The starting design is a 93-residue helical minibinder that rests its first and fourth helices against a 2Fe-2S iron-sulfur cluster binding domain-containing protein from Desulfobacteraceae.

Target sequence: MIEIFINGKPIACKEKQTVLEAARSNNIDIPHLCYHPALKPSGACRVCGVEATSPSGRQTVMLSCLLKVKPGLKVLTDSPMVNAHRQTAFERLIQLAPHARRIRELAQRYHVELPPEPDECIRCRLCIRVCHEIVKAGALKMEKTAAGGRVVKGDGQCIGCGTCANICPTDVIKVTDKDNVRTVSIQGETIGQLPLARCEACGRMFATADFLNRVSHINPEHPDTKEHHNLCPACIKLMSTRARTEKAHLKK

Starting binder: SKLLKKYTKQTRDIADDILEEFEIESLYTEEVRKLYDIASKKDALSKEELRKLLKDIIKVLNKLIKKSSGIMRNHFEFYLDMILDIYNKIFNN

The two are predicted to dock like this:
């Protein structure tokens, strides 16, 4: 048996036991992610750092999963040096796995502040440009942030067309149709929430009233002397095909 | 003789620990091979054989420290302190 000291407490240890194993057997808390008792320790995650005091009295951070117990070894599991090391270790891990929930939860437990989870937006502005320049609704804008910007609801009115979601190269804009209402959102922020209109021929919900009003101004070939027709694309095609077939039939 | 056996065992245990940790880095194959040759040799050492073993380990550790950075450098520096402590207890104290 080998005696070491963890946080001033004498701990009896087996030869070749690691400091991490000794701490775990004595209910002393040391964070770890890559440690598994069935595998040779690797130190890959680096979060298991502890402050060890050398025989000359020098203090340094060592990985407790790799450090084997030595007679008289003195270890602190919580010190300014350990906290600085943990900050660096968690920052490295989050660069590798920005969305890893377990890493973020462990960091919070040990009071390590990490940057916010990335939002998957590449700041290309395609959604803003298409909404402003093509749709002419101006419903999206870029808000400046310390991280370089975030797409938010603009000053204009969303018409529920879904064009921004279709053009987004990383699919961060969502269009959801529920209970006869279309919601356009980005990263939890609602950009537009609009009632859906039904096709007058088949009754299916297919577009918002605001979008249909915008399209009616752009498509002048729609007859002005006839009833107002809100037809889905499938029903428009069926009506057009039927008219052509009837014309061909009458010619002969 | 009893004290010499104790320090020989401690020195070999530290050499084994260095080898295991250096294998993880996979950076300094020649130095690892030298340490393996040192650690795998026979049970009994004379006082002068232990002196040579300690000096050889110090040379390897100094090379590893120069070539390493970050946390693994801390480990090698810690092991150097341990080896120097053993040396002083045998030959200077």
């Amino acid at each position: 048996m080998i005696e070491i000291f963890i946080n001033g407490k004498p701990i009896a240890c087996k030869e070749k036991q690691t400091v991490l194993e000794a701490a775990r057997s004595n209910n002393i808390d040391i964070p770890h992610l890559c440690y598994h008792p069935a595998l040779k320790p690797s130190g890959a995650c680096r979060v298991c750092g502890v402050e060890a005091t050398s025989p000359s009295g020098r203090q340094t951070v060592m990985l407790s999963c790799l450090l084997k117990v030595k007679p008289g070894l003195k270890v602190l599991t919580d010190s300014p040096m350990v906290n600085a090391h943990r900050q660096t270790a968690f920052e490295r891990l989050i660069q590798l796995a920005p969305h890893a929930r377990r890493i973020r939860e462990l960091a919070q437990r040990y009071h390590v502040e990490l940057p916010p989870e990335p939002d998957e937006c590449i700041r290309c502005r395609l959604c803003i440009r298409v909404c402003h320049e093509i749709v002419k609704a101006g419903a999206l804008k870029m808000e400046k942030t310390a991280a370089g910007g975030r797409v938010v609801k603009g000053d204009g009115q969303c018409i529920g067309c879904g064009t921004c979601a279709n053009i987004c190269p990383t699919d961060v804009i969502k269009v959801t149709d529920k209970d006869n209402v279309r919601t356009v959102s980005i990263q939890g922020e609602t950009i537009g929430q609009l009632p859906l209109a039904r096709c007058e021929a088949c009754g299916r919900m297919f577009a918002t009233a605001d979008f249909l009003n915008r399209v009616s101004h752009i498509n002048p070939e729609h007859p002005d002397t006839k009833e107002h027709h809100n037809l889905c694309p499938a029903c428009i095609k069926l009506m057009s095909t039927r008219a052509r077939t009837e014309k061909a039939h009458l010619k002969k | 003789s009893k004290l010499l056996k104790k320090y020989t065992k401690q020195t070999r245990d530290i050499a084994d620990d260095i080898l295991e940790e250096f294998e993880i880095e996979s950076l300094y194959t020649e130095e690892v091979r030298k340490l393996y040759d040192i650690a795998s040799k026979k049970d009994a050492l004379s006082k002068e054989e232990l002196r040579k073993l300690l000096k050889d380990i110090i040379k390897v550790l100094n090379k590893l420290i120069k070539k390493s950075s970050g946390i693994m450098r801390n480990h090698f520096e810690f092991y150097l302190d341990m080896i120097l402590d053993i040396y002083n207890k045998i030959f200077n104290n």

Helix 4 lays I71, H75 and F78 across the target's strands and neighbouring loops, around target M62 and L63. Helix 1 is more polar, with binder D17 and E20 pairing with target lysines. All structures here are computed, and each outcome comes from comparing predicted interfaces, not from measurement. Every variant is built on and judged against the best design so far, which I call the template.

The first swap is I24→H on helix 1, where the isoleucine lies against target S42 and L66. Predicted affinity increases, and this variant becomes the template. The histidine only grazes target K40, and binder I71 loses its contact with target M62, so the contacts do not explain the gain.

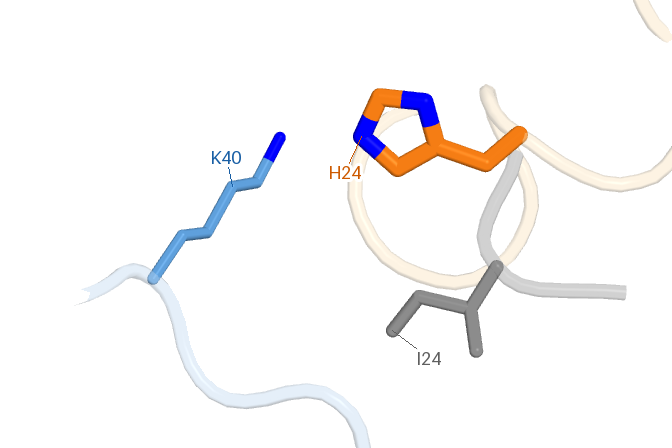
Binder I24→H beside target K40, with the old side chain in gray, the new one in orange and target residues in blue. In every panel, a dashed line is a polar contact in that particular model; the text counts only contacts that most of the models share.

On helix 4, H75→M replaces a histidine that sits against target M62, L63 and L66 and hydrogen-bonds to the L63 backbone. The variant is a poorer predicted binder and is set aside. Methionine keeps the packing but loses the hydrogen bond, and binder N74 also loses its bond to the backbone of target V61. Hydrophobic contact alone is probably not enough beside this strand.

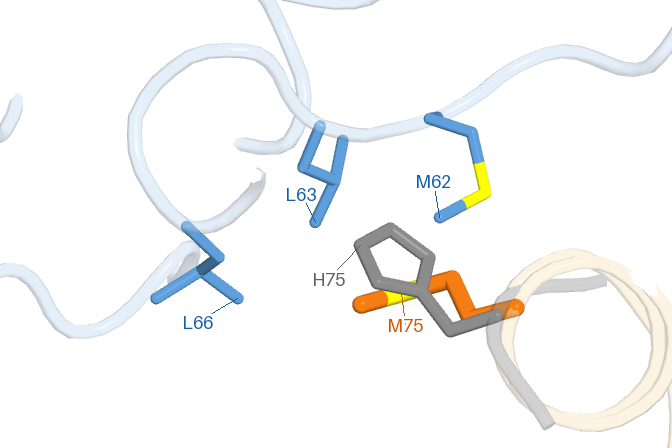
Binder H75→M with target M62, L63 and L66.

D16→E and F22→A come together, at helix 1 positions that have no consistent contact with the target. The pair outperforms the template in silico, and both swaps are carried forward. E16 forms a salt bridge with target K16, while A22 stays out of contact. Binder I71 and M72 pick up packing against target M62 and L66 respectively, although binder E21 eases away from target L66 and binder E23 loses a salt bridge to target K40. Glutamate's extra methylene plausibly supplies the reach to the lysine, but neither swap is tested alone.

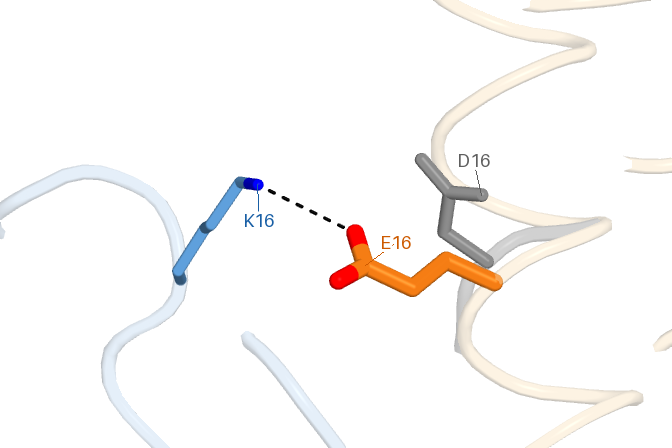
Binder D16→E with target K16.

The next variant combines I71→W and E77→W. In the template, I71 touches target V61, M62, L63 and H85, and E77 forms a salt bridge with target R58. Predicted affinity is essentially unchanged, so the template stays. W71 lies against target R46, L63 and L66, and W77 against target S54, R58 and T60, while binder M72 and D81 lose some packing. New aromatic surface may roughly repay what is lost, or one swap may mask the other.

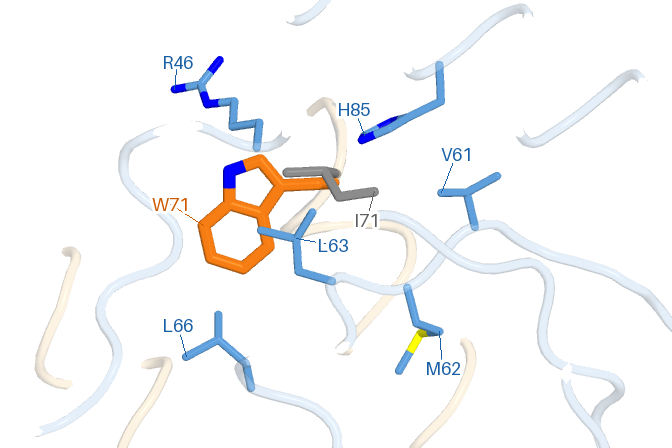
Binder I71→W among target R46, V61, M62, L63, L66 and H85.

H75→Y puts a larger ring in place of the histidine that contacts target M62, L63 and L66 and bonds to the L63 backbone. The modelled interaction gets much weaker, and H75 is kept. Tyrosine still bonds to that backbone and touches M62 and L66, but no longer packs against L63. Binder I71 also loses target M62 and H85, and binder M72 loses target L66. The likely problem is bulk that unseats this stretch of the helix.

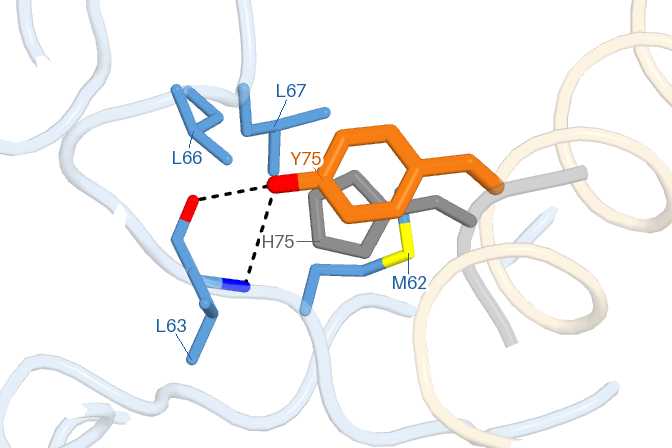
Binder H75→Y with target M62, L63, L66 and L67.

D17→W and F78→P alter both contact helices at once. D17 forms salt bridges with target K68 and K70, and F78 nestles among target A52, T53, S54, T60, M62 and L73. This variant is a far poorer predicted binder and is dropped. It cannot be placed reliably on the target, so there are no new contacts to read. Lost charge pairing, a missing aromatic ring and proline's tendency to break helices could all contribute.

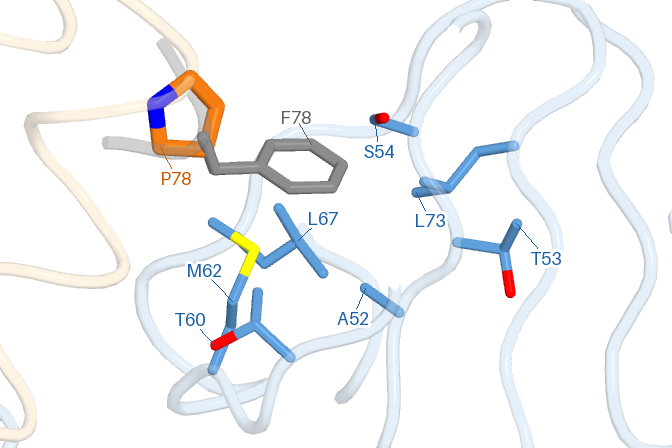
Binder F78→P with target A52, T53, S54, T60, M62, L67 and L73.

E16→Y is paired with D85→I, replacing the salt-bridge partner of target K16 and an aspartate that rests on target P55. Predicted affinity decreases, and neither swap is kept. Y16 merely brushes target K68, I85 hardly reaches P55, and binder F78 slips off target T60 and L73. This fits a useful role for the E16 salt bridge, though the swap at 85 may share the blame.

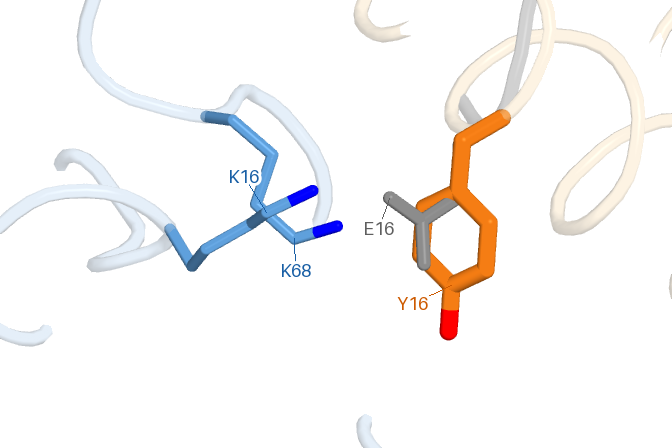
Binder E16→Y with target K16 and K68.

H24→I restores the original isoleucine, alongside K89→E. In the current template H24 only skims target P41 and S42, and K89 has no lasting target contact. The variant performs about level with the template in silico and is not adopted. I24 again lies against target S42 and L66, and E89 makes no stable contact. Binder E21 regains target L66, while binder E77 loses its salt bridge to target R58. Histidine therefore seems dispensable in this background, unless K89→E offsets its removal.

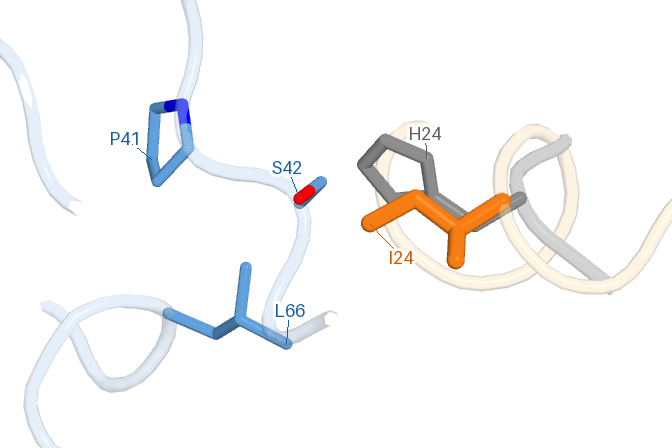
Binder H24→I with target P41, S42 and L66.

M72→K places a charge where methionine leans on target L66. The modelled interaction is about as strong as before, and the template keeps M72. The lysine finds no regular partner, and binder D81 loses some of its contact with target S56. The methionine's packing apparently contributes little.

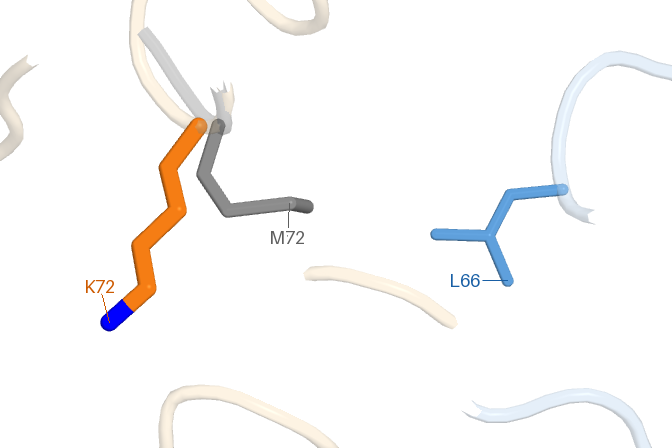
Binder M72→K with target L66.

L53→I, at a helix 3 position with no persistent target contact, is combined with H75→Y at the site formed by target M62, L63 and L66. The combination underperforms by a wide margin in silico and is discarded. I53 stays out of the interface, while Y75 again keeps the backbone bond but loses packing against L63, with the same losses at binder I71 and M72. Since tyrosine alone behaves this way, it is the likely cause.

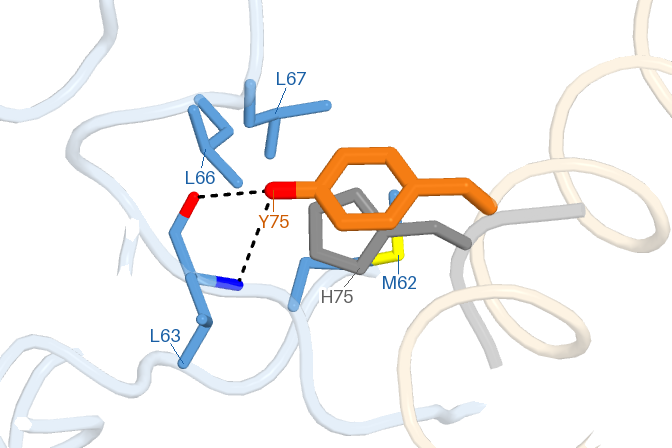
Binder H75→Y, from the variant that also has L53→I, with target M62, L63, L66 and L67.

D17→L exchanges the aspartate that pairs with target K68 and K70 for an uncharged side chain of similar shape. Predicted affinity decreases sharply, so D17 stays. Leucine still touches K68 but cannot form salt bridges. Binder E16 also loses target K16, and binder D81 loosens its hold on target S56. Binder D13 picks up target K70 without rescuing the variant, which suggests that the negative charge matters specifically at position 17.

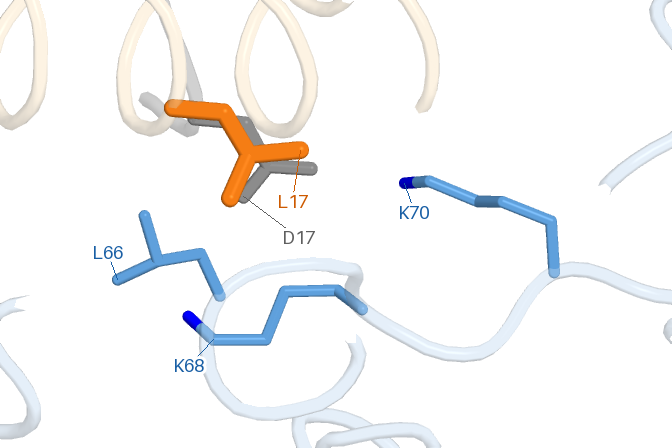
Binder D17→L with target L66, K68 and K70.

I14→Y comes with D81→G. I14 makes only glancing contact with target K70, whereas D81 both touches and hydrogen-bonds to target S54 and S56. The modelled interaction gets weaker, and the template is unchanged. Y14 now lies against K70, as do binder F78 and Y79. The G81 backbone bonds to target R58 and binder D85 to target S56, but binder E77 loses R58 and F78 loses target A52 and T53. Removing the aspartate's bonds and putting flexible glycine in a helix may outweigh the gains, though the swaps cannot be separated.

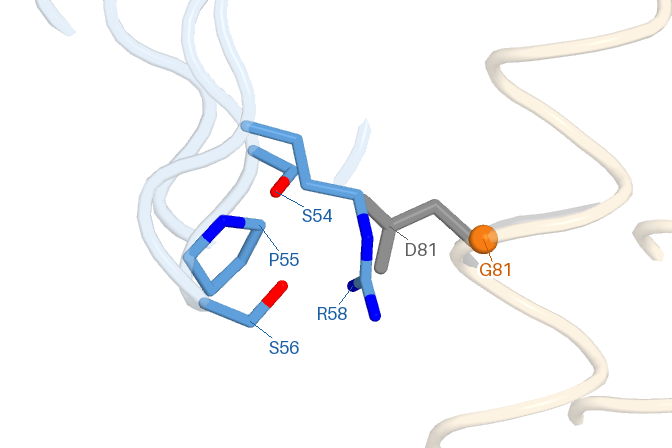
Binder D81→G with target S54, P55, S56 and R58.

M72→F puts an aromatic ring in place of the methionine that touches target L66. Predicted affinity holds about steady, and the swap is not taken up. Phenylalanine contacts the same leucine, while binder D81 loses part of its contact with target S56. Together with the lysine result, this points to a tolerant position.

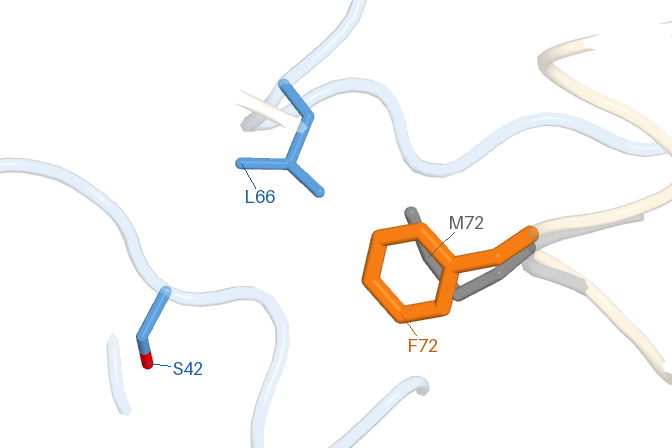
Binder M72→F with target S42 and L66.

E21→L changes a helix 1 glutamate that only just reaches target L66. The result is a comparable predicted binder, so the template stands. Leucine's contact with L66 is just as marginal, while binder H75 gains target L67 and binder F78 loses target T60. Position 21 is probably too peripheral for the added hydrophobicity to count.

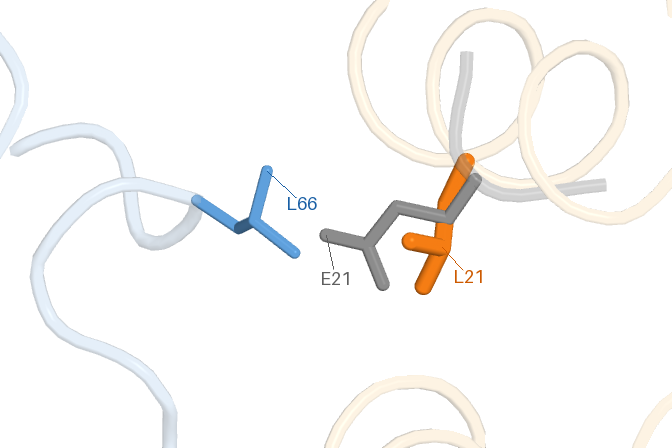
Binder E21→L with target L66.

The best design overall carries I24→H, D16→E and F22→A. It is a far better predicted binder than the starting design, and its interface is modelled with confidence.

Final binder: SKLLKKYTKQTRDIAEDILEEAEHESLYTEEVRKLYDIASKKDALSKEELRKLLKDIIKVLNKLIKKSSGIMRNHFEFYLDMILDIYNKIFNN

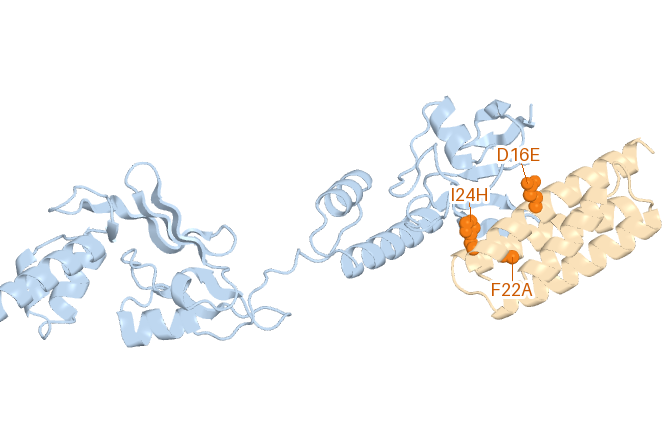
The whole final complex, with the target in pale blue, the binder in pale orange and the side chains that differ from the start as orange spheres.

Against this target, the predictions favor an acidic face on helix 1, with D17 meeting target K68 and K70 as the clearest requirement. E16 reaching target K16 also looks helpful, though that evidence comes from paired swaps. On helix 4 they favor histidine at 75, which combines a fit against target M62, L63 and L66 with a backbone hydrogen bond. They also support an aromatic F78 on the target's strands and a hydrogen-bonding D81 beside target S54 and S56, again from paired swaps only. Binder K9, E20, N74 and M82 make contacts too, but are never varied.

Binder positions 21 and 72 tolerate the replacements tried, tryptophans at 71 and 77 are neutral together, and the preference at 24 is uncertain. The predictions argue against a hydrophobic residue at 17, against methionine or especially tyrosine at 75, and probably against proline or glycine along the contact face of helix 4.